Client: A loop histidine sits in the site on my target, a WYL domain-containing protein from Flavobacteriaceae.

Target: MYVKAQVKKAIIDKRNIFIKYRKFDGDISERLVSDLDYNNSYTDDGFYNDHIKGFCHLRGEERTFRVSRITSITLL

Starting nanobody: QVQLQESGGGLVQAGGSLRLSCAASGRTSGIEYMGWYRQAPGKERELVATITRGGEPNYADSVRGRFTIARDNAKNTVYLQMNSLNPEDTAVYYCNAVGRDPSGRRKETYWGQGTQVTVSS

Computed backbone of the complex, before any changes:
């Protein structure tokens, strides 16, 4: 709930985010992410808000993030 | 293009301090973020600290309170003051810059070649 609401706010307000992200292997990474938008991959309201995309500064490229794997978020 | 040159790495005993520097040259006016990342042997690169053009810093939790990032815009240089070092801080430290091309539409990412920091117990 909280992370989902903050992601929505960041996209609407065009703000960058600093996140802790749980990778598939269970490790936590910290990411600076900019140019946020929803990743329009699902057909119902719950699922199409489950993924976002943005420029990941660590990777130097656009990446998709599952919202449920974001364990901490700060709007910048 | 932008070139980044790190310096200041080395060997230090646990509890010690080091100060890293990263000088940017070339087309530096488009840089929005500079920062430091690190990679230990056998591990993936991880964020250490970032700083905006305006000087606003962000830190990984593992370094908060021990490391300070600062920027000298006149010298196009970013610094990382590393205090209270422990062996887990041992890594190659990479300088990073992210900016936009002149049109403002495309992100550009630059990396230095890295500087080794080794913390002995």
């Amino acid at each position: 709930m909280y992370v989902k609401a903050q992601v929505k706010k960041a996209i609407i307000d065009k703000r960058n985010i600093f996140i802790k992200y749980r990778k598939f292997d269970g490790d936590i990474s910290e990411r600076l992410v900019s140019d946020l938008d929803y990743n329009n991959s699902y057909t119902d309201d719950g699922f199409y808000n489950d993924h976002i995309k943005g420029f990941c500064h660590l990777r130097g490229e656009e990446r998709t993030f599952r919202v449920s794997r974001i364990t901490s978020i700060t709007l910048l | 293009q932008v070139q980044l040159q790190e310096s200041g790495g080395g060997l230090v005993q646990a509890g010690g301090s080091l100060r890293l520097s990263c000088a940017a040259s070339g087309r530096t006016s488009g840089i929005e973020y500079m920062g430091w990342y690190r990679q230990a042997p056998g591990k993936e690169r991880e964020l250490v600290a970032t700083i905006t053009r305006g000087g606003e810093p962000n830190y990984a939790d593992s370094v908060r309170g021990r490391f300070t990032i600062a920027r000298d815009n006149a010298k196009n240089t970013v610094y990382l003051q590393m205090n209270s070092l422990n062996p887990e801080d041992t890594a190659v430290y990479y300088c990073n810059a992210v900016g936009r091309d002149p049109s403002g539409r495309r992100k550009e990412t630059y990396w230095g070649q890295g500087t080794q920091v080794t913390v002995s117990s």

Consultant: That is target H57, numbering each chain sequentially. The site also includes F18, L32, F55 and the acidic D35. Every structure and outcome here is computed, and none is measured.

Client: What does Y33S+N58Y do to the nanobody?

Consultant: The predicted effect is strongly negative. Y33 in CDR1 hydrogen-bonds to target N16 and rests against L32 and H57, while N58 in CDR2 meets target F18. With one shrunk and the other enlarged, no reliable pose emerges.

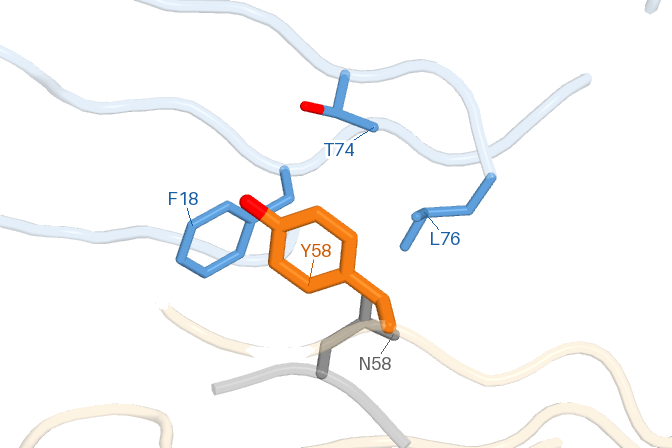
N58Y near target F18, T74 and L76, with the old side chain gray, the new orange and target residues blue. Only one of the repeated predictions is pictured each time, with dashes for its possible hydrogen bonds; a bond that most other predictions lack is treated as absent in the text.

Client: And Y33F+P102S?

Consultant: It is superior by the score and becomes the incumbent. F33 gives up the hydrogen bond but keeps a ring against target L32 and H57. Position 102 in CDR3 has no lasting contact either way, so the contacts leave the gain unexplained.

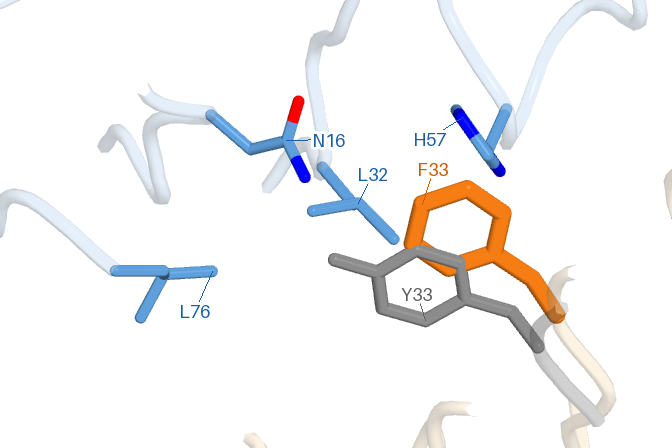
Y33F near target N16, L32 and H57.

Client: Suppose I add T52S+N58I?

Consultant: The predicted effect is positive, and both carry forward. Where asparagine met only target F18, I58 also reaches L32 and L76. A branched hydrocarbon suits that greasy patch and is the likelier cause, since position 52 stays clear of the target.

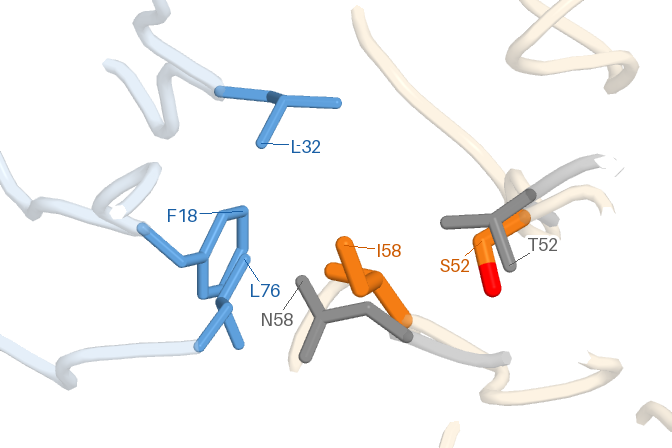
N58I and T52S with target F18, L32 and L76.

Client: How does F33Y+I58Y+K107L compare?

Consultant: It is far inferior by the score, with no dependable pose. Tyrosine may be too bulky for the I58 patch, but the candidate also removes K107, a CDR3 residue that salt-bridges target D35 and touches F55.

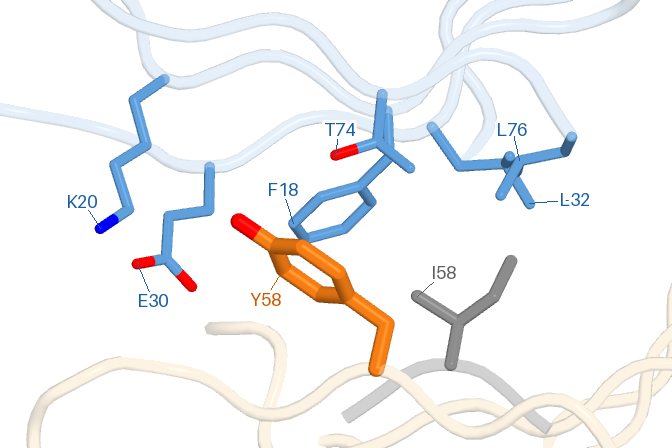
I58Y near target F18, L32 and L76.

Client: What about F33S+I58K+T109V?

Consultant: A large negative effect is predicted, and the placement is uncertain. Losing the ring at 33 and putting a charge into the hydrophobic patch are both plausible causes. T109, which lies against target G60, also loses its hydroxyl.

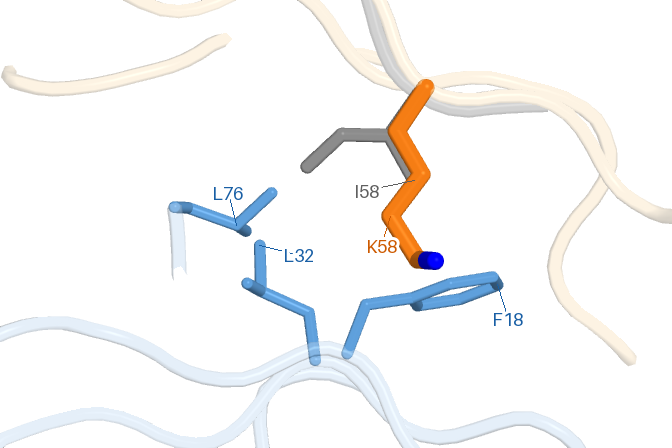
I58K laid onto the earlier pose, near target F18, L32 and L76.

Client: And T50R+I58P?

Consultant: By the score it falls far below the incumbent, without a convincing pose. T50 in CDR2 only grazes target L32, a poor neighbor for arginine's charge, and proline may distort the backbone at 58.

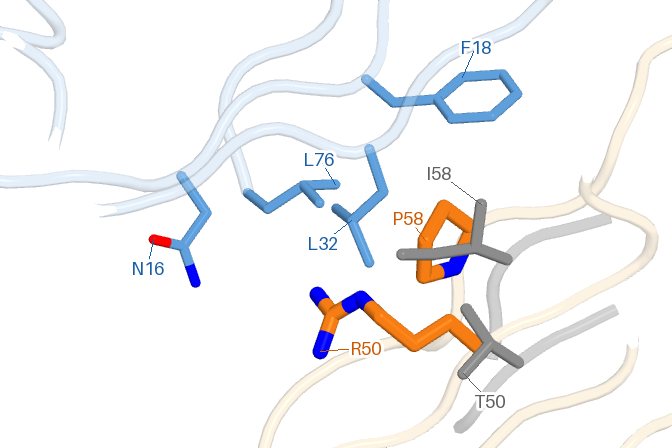
I58P and T50R near target F18, L32 and L76.

Client: What comes of T50W+Y59K+R100N?

Consultant: The predicted effect is heavily negative. W50 reaches target L32 and H57, but I58 loses L32, and binder V98 and T109 lose target F55 and G60, suggesting that the big ring displaces existing packing. N100 drops the salt bridge to target D35, while position 59 remains marginal.

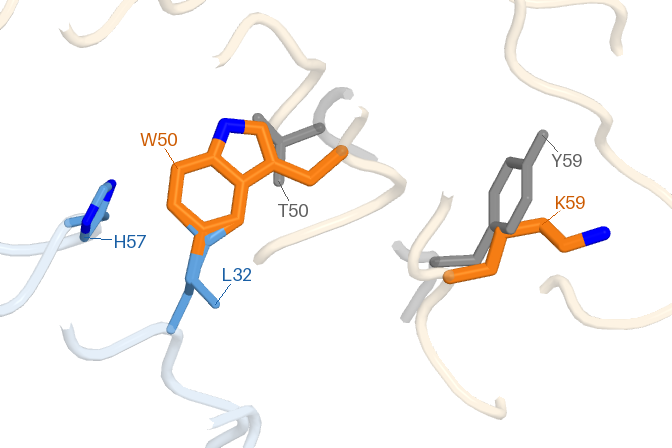
T50W and Y59K with target L32 and H57.

Client: How about T50L+I58W+T109L?

Consultant: That is much inferior by the score and yields no trustworthy pose. All three side chains grow, so crowding near target L32, F18 or G60 could be responsible.

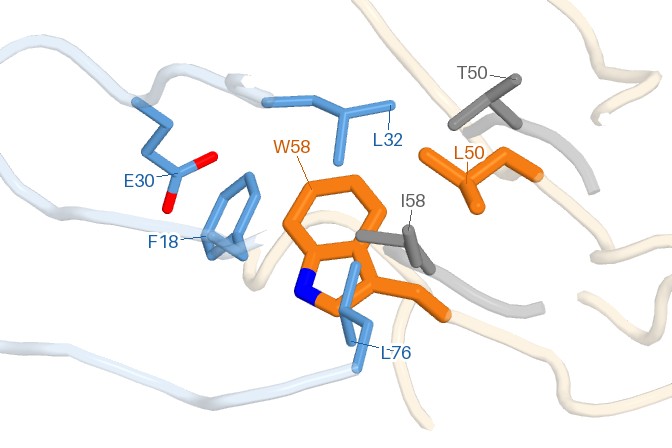
I58W and T50L near target F18, L32 and L76.

Client: And F33Y+E108P+T109A?

Consultant: The predicted effect is positive, making this the incumbent. Y33 regains its hydrogen bond to target N16. P108 brushes target F55 and G60, where glutamate had no steady contact, and A109 still meets G60. Binder R106 now engages target D35 and F55 as K107 recedes. CDR3 seems to resettle, but no single mutation can take the credit.

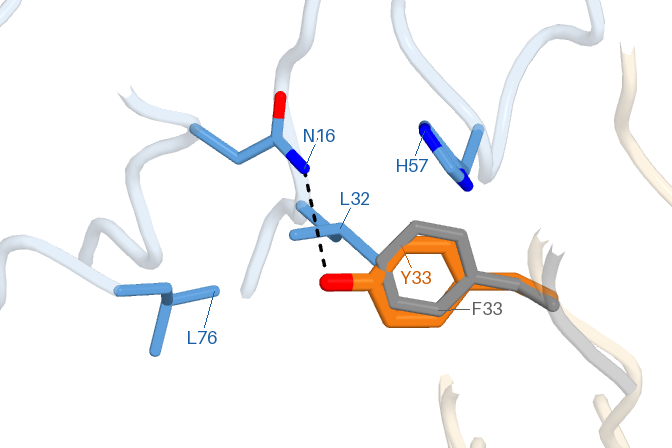
F33Y near target N16, L32 and H57.

Client: What does Y59R+A109H give?

Consultant: A far inferior candidate by the score, with no settled pose. Histidine may not fit where alanine sits close to target G60, and arginine brings a charge where Y59 skims target F18 and E30.

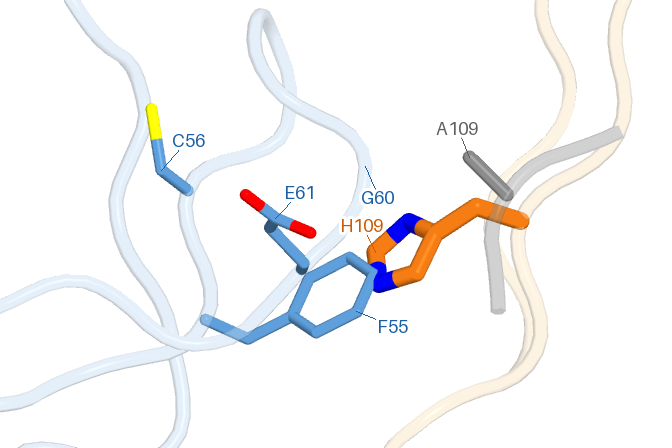
A109H laid onto the earlier pose, near target F55 and G60.

Client: What about I58F+R106F?

Consultant: The predicted effect is sharply negative. F58 keeps target F18 and L76 but misses L32. F106 lies against target S34, D35 and F55 but cannot form a salt bridge. Binder V98 also loses target H57, although framework Y37 gains a hydrogen bond to that residue's backbone.

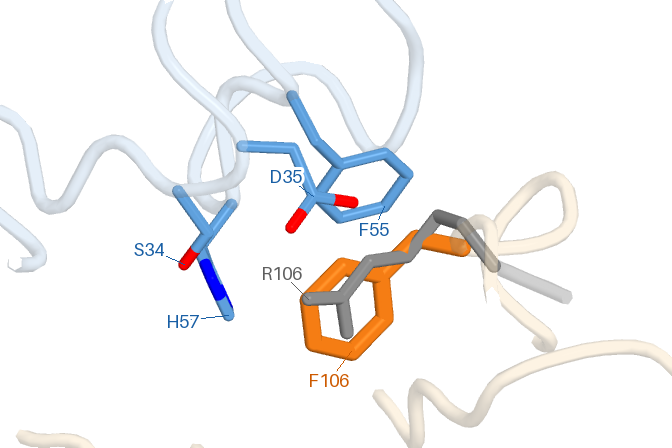
R106F near target S34, D35 and F55.

Client: And Y33E+N96P?

Consultant: It is inferior by the score. E33 keeps tyrosine's target partners, and P96 in CDR3 gives up a faint touch on target H57. Binder I58 loses target L32, which T50 picks up, and V98 loses H57, so weaker surrounding packing may be the cost.

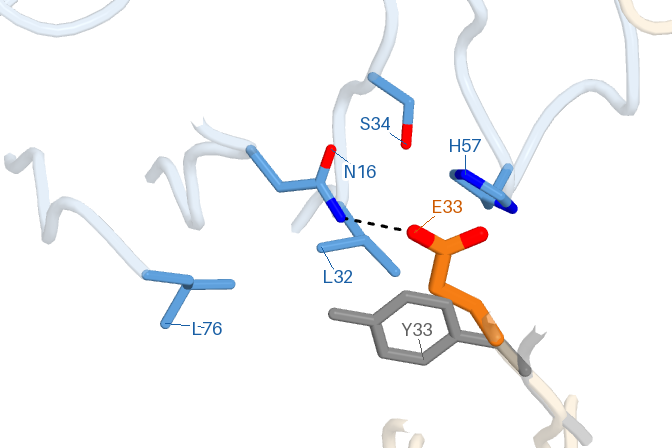
Y33E near target N16, L32 and H57.

Client: How does Y33L+Y59L+P108E fare?

Consultant: The predicted effect is negative by a wide margin, and the pose is unresolved. Leucine lacks Y33's flat ring and hydroxyl, though the lighter contacts at 59 and 108 are altered too.

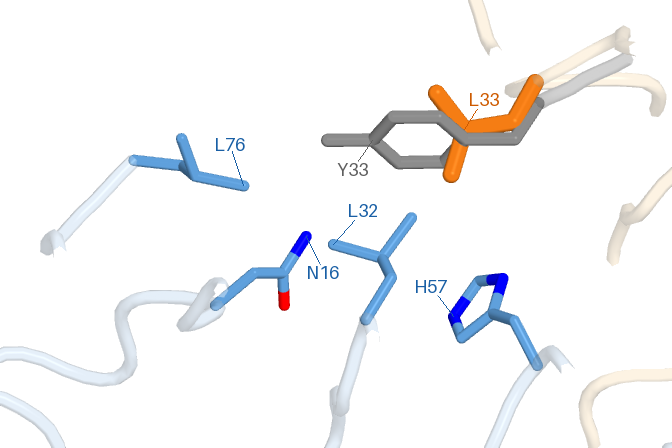
Y33L near target N16, L32 and H57.

Client: What about V98Q+P108I?

Consultant: By the score, it is greatly inferior. V98 nestles against target F55 and H57, whereas glutamine hydrogen-bonds to the H57 backbone and leaves F55. I108 has no steady contact, A109 loses target G60, and K107 replaces R106 at target D35 and F55. The new bond apparently cannot repay the disturbance to CDR3.

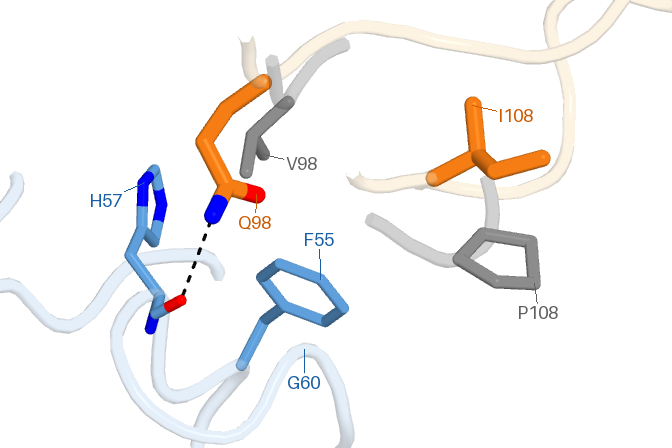
V98Q and P108I with target F55, H57 and G60.

Client: And Y33G+K107R?

Consultant: The predicted effect is very negative, with no credible pose. K107 only skims target F55 and arginine keeps its charge, so stripping away the ring against target L32 and H57 is the likelier cause.

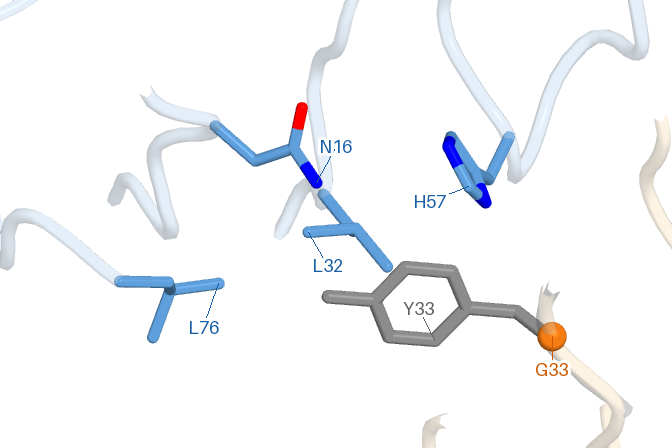
Y33G laid onto the earlier pose, near target N16, L32 and H57.

Client: What happens with N96G+R106Q?

Consultant: It is about level by the score, so the incumbent stays. G96 loses a faint contact with target H57. Q106 trades the salt bridge and target F55 for hydrogen bonds involving target S34 and D35, which may compensate.

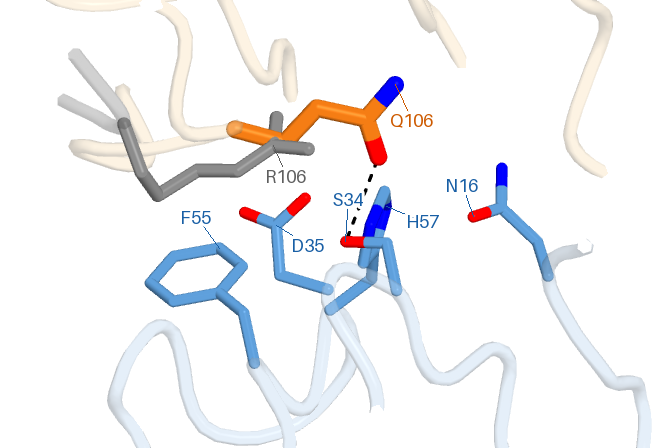
R106Q near target S34, D35 and F55.

Client: How about Y33M+R100K?

Consultant: The predicted effect is markedly negative, and no firm pose appears. Flexible methionine may replace the ring poorly, or lysine may fail to reproduce R100's salt bridge to target D35.

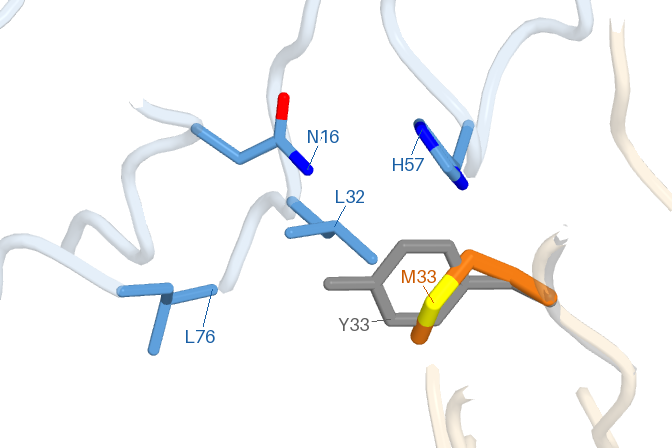
Y33M laid onto the earlier pose, near target N16, L32 and H57.

Client: And Y33H+T50N?

Consultant: The predicted effect is roughly neutral, and neither mutation is kept. H33 loses the bond to target N16 yet holds L32 and H57, while N50 meets L32 more fully than threonine. A flat ring seems to matter more than that bond.

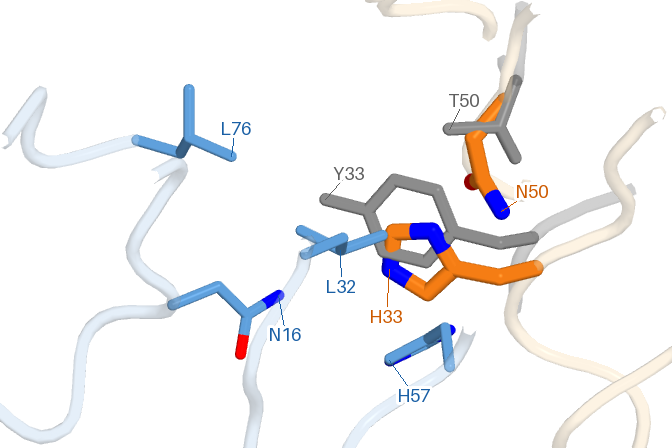
Y33H and T50N with target N16, L32 and H57.

Client: What does R53S+K107L do?

Consultant: It roughly ties the incumbent by the score and is not adopted. Position 53 in CDR2 has no lasting contact, and leucine at 107 grazes target F55 as lysine does, so both look peripheral in this design.

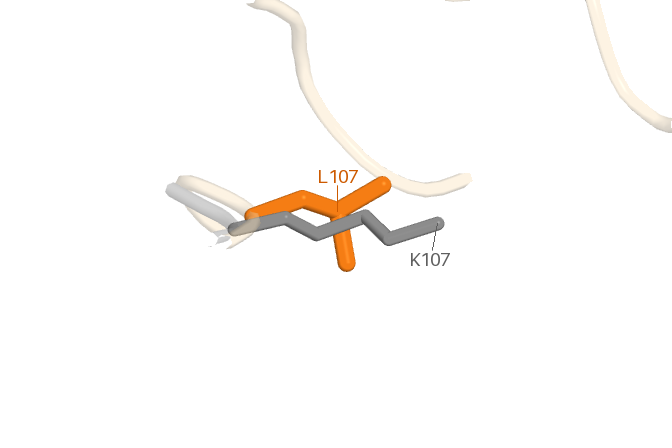
K107L, with no target residue close enough to draw.

Client: Which design comes out best?

Consultant: The incumbent, carrying T52S+N58I+P102S+E108P+T109A, with Y33 restored. It is far superior to the start by the score, and its predicted interface is confident.

Final nanobody: QVQLQESGGGLVQAGGSLRLSCAASGRTSGIEYMGWYRQAPGKERELVATISRGGEPIYADSVRGRFTIARDNAKNTVYLQMNSLNPEDTAVYYCNAVGRDSSGRRKPAYWGQGTQVTVSS

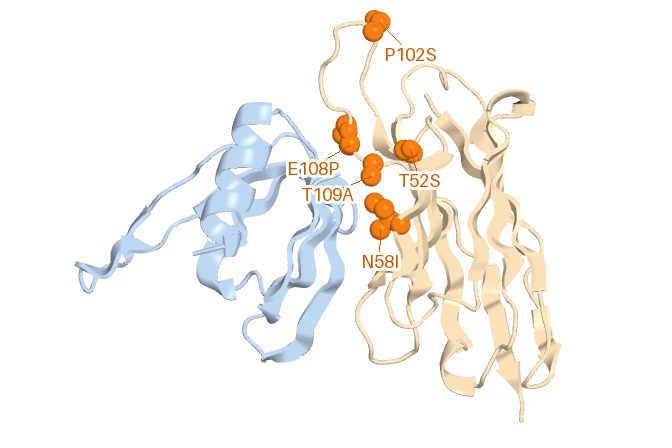
The final complex, with the target pale blue, the binder pale orange and side chains that differ from the start as orange spheres.

Client: So what does this target want from a binder?

Consultant: The predictions favor a flat ring at binder 33 against target L32 and H57, isoleucine at 58 against target F18, L32 and L76, valine at 98 beside target F55 and H57, and a small residue at 109 by target G60. Target D35 pairs with binder R100 and R106, though polar glutamine appears tolerable at 106.

The framework contributes too, although no candidate varies these contacts. Binder Y37 and R45 meet target L58, and binder L47 meets target F18. Binder E44 and D61 salt-bridge target K23 and K20, respectively.

The predictions disfavor losing the ring at 33, large rings, charge or proline at 58, bulk at 50 or 109, and replacing R100. Every candidate combines mutations, so each of these preferences is an inference.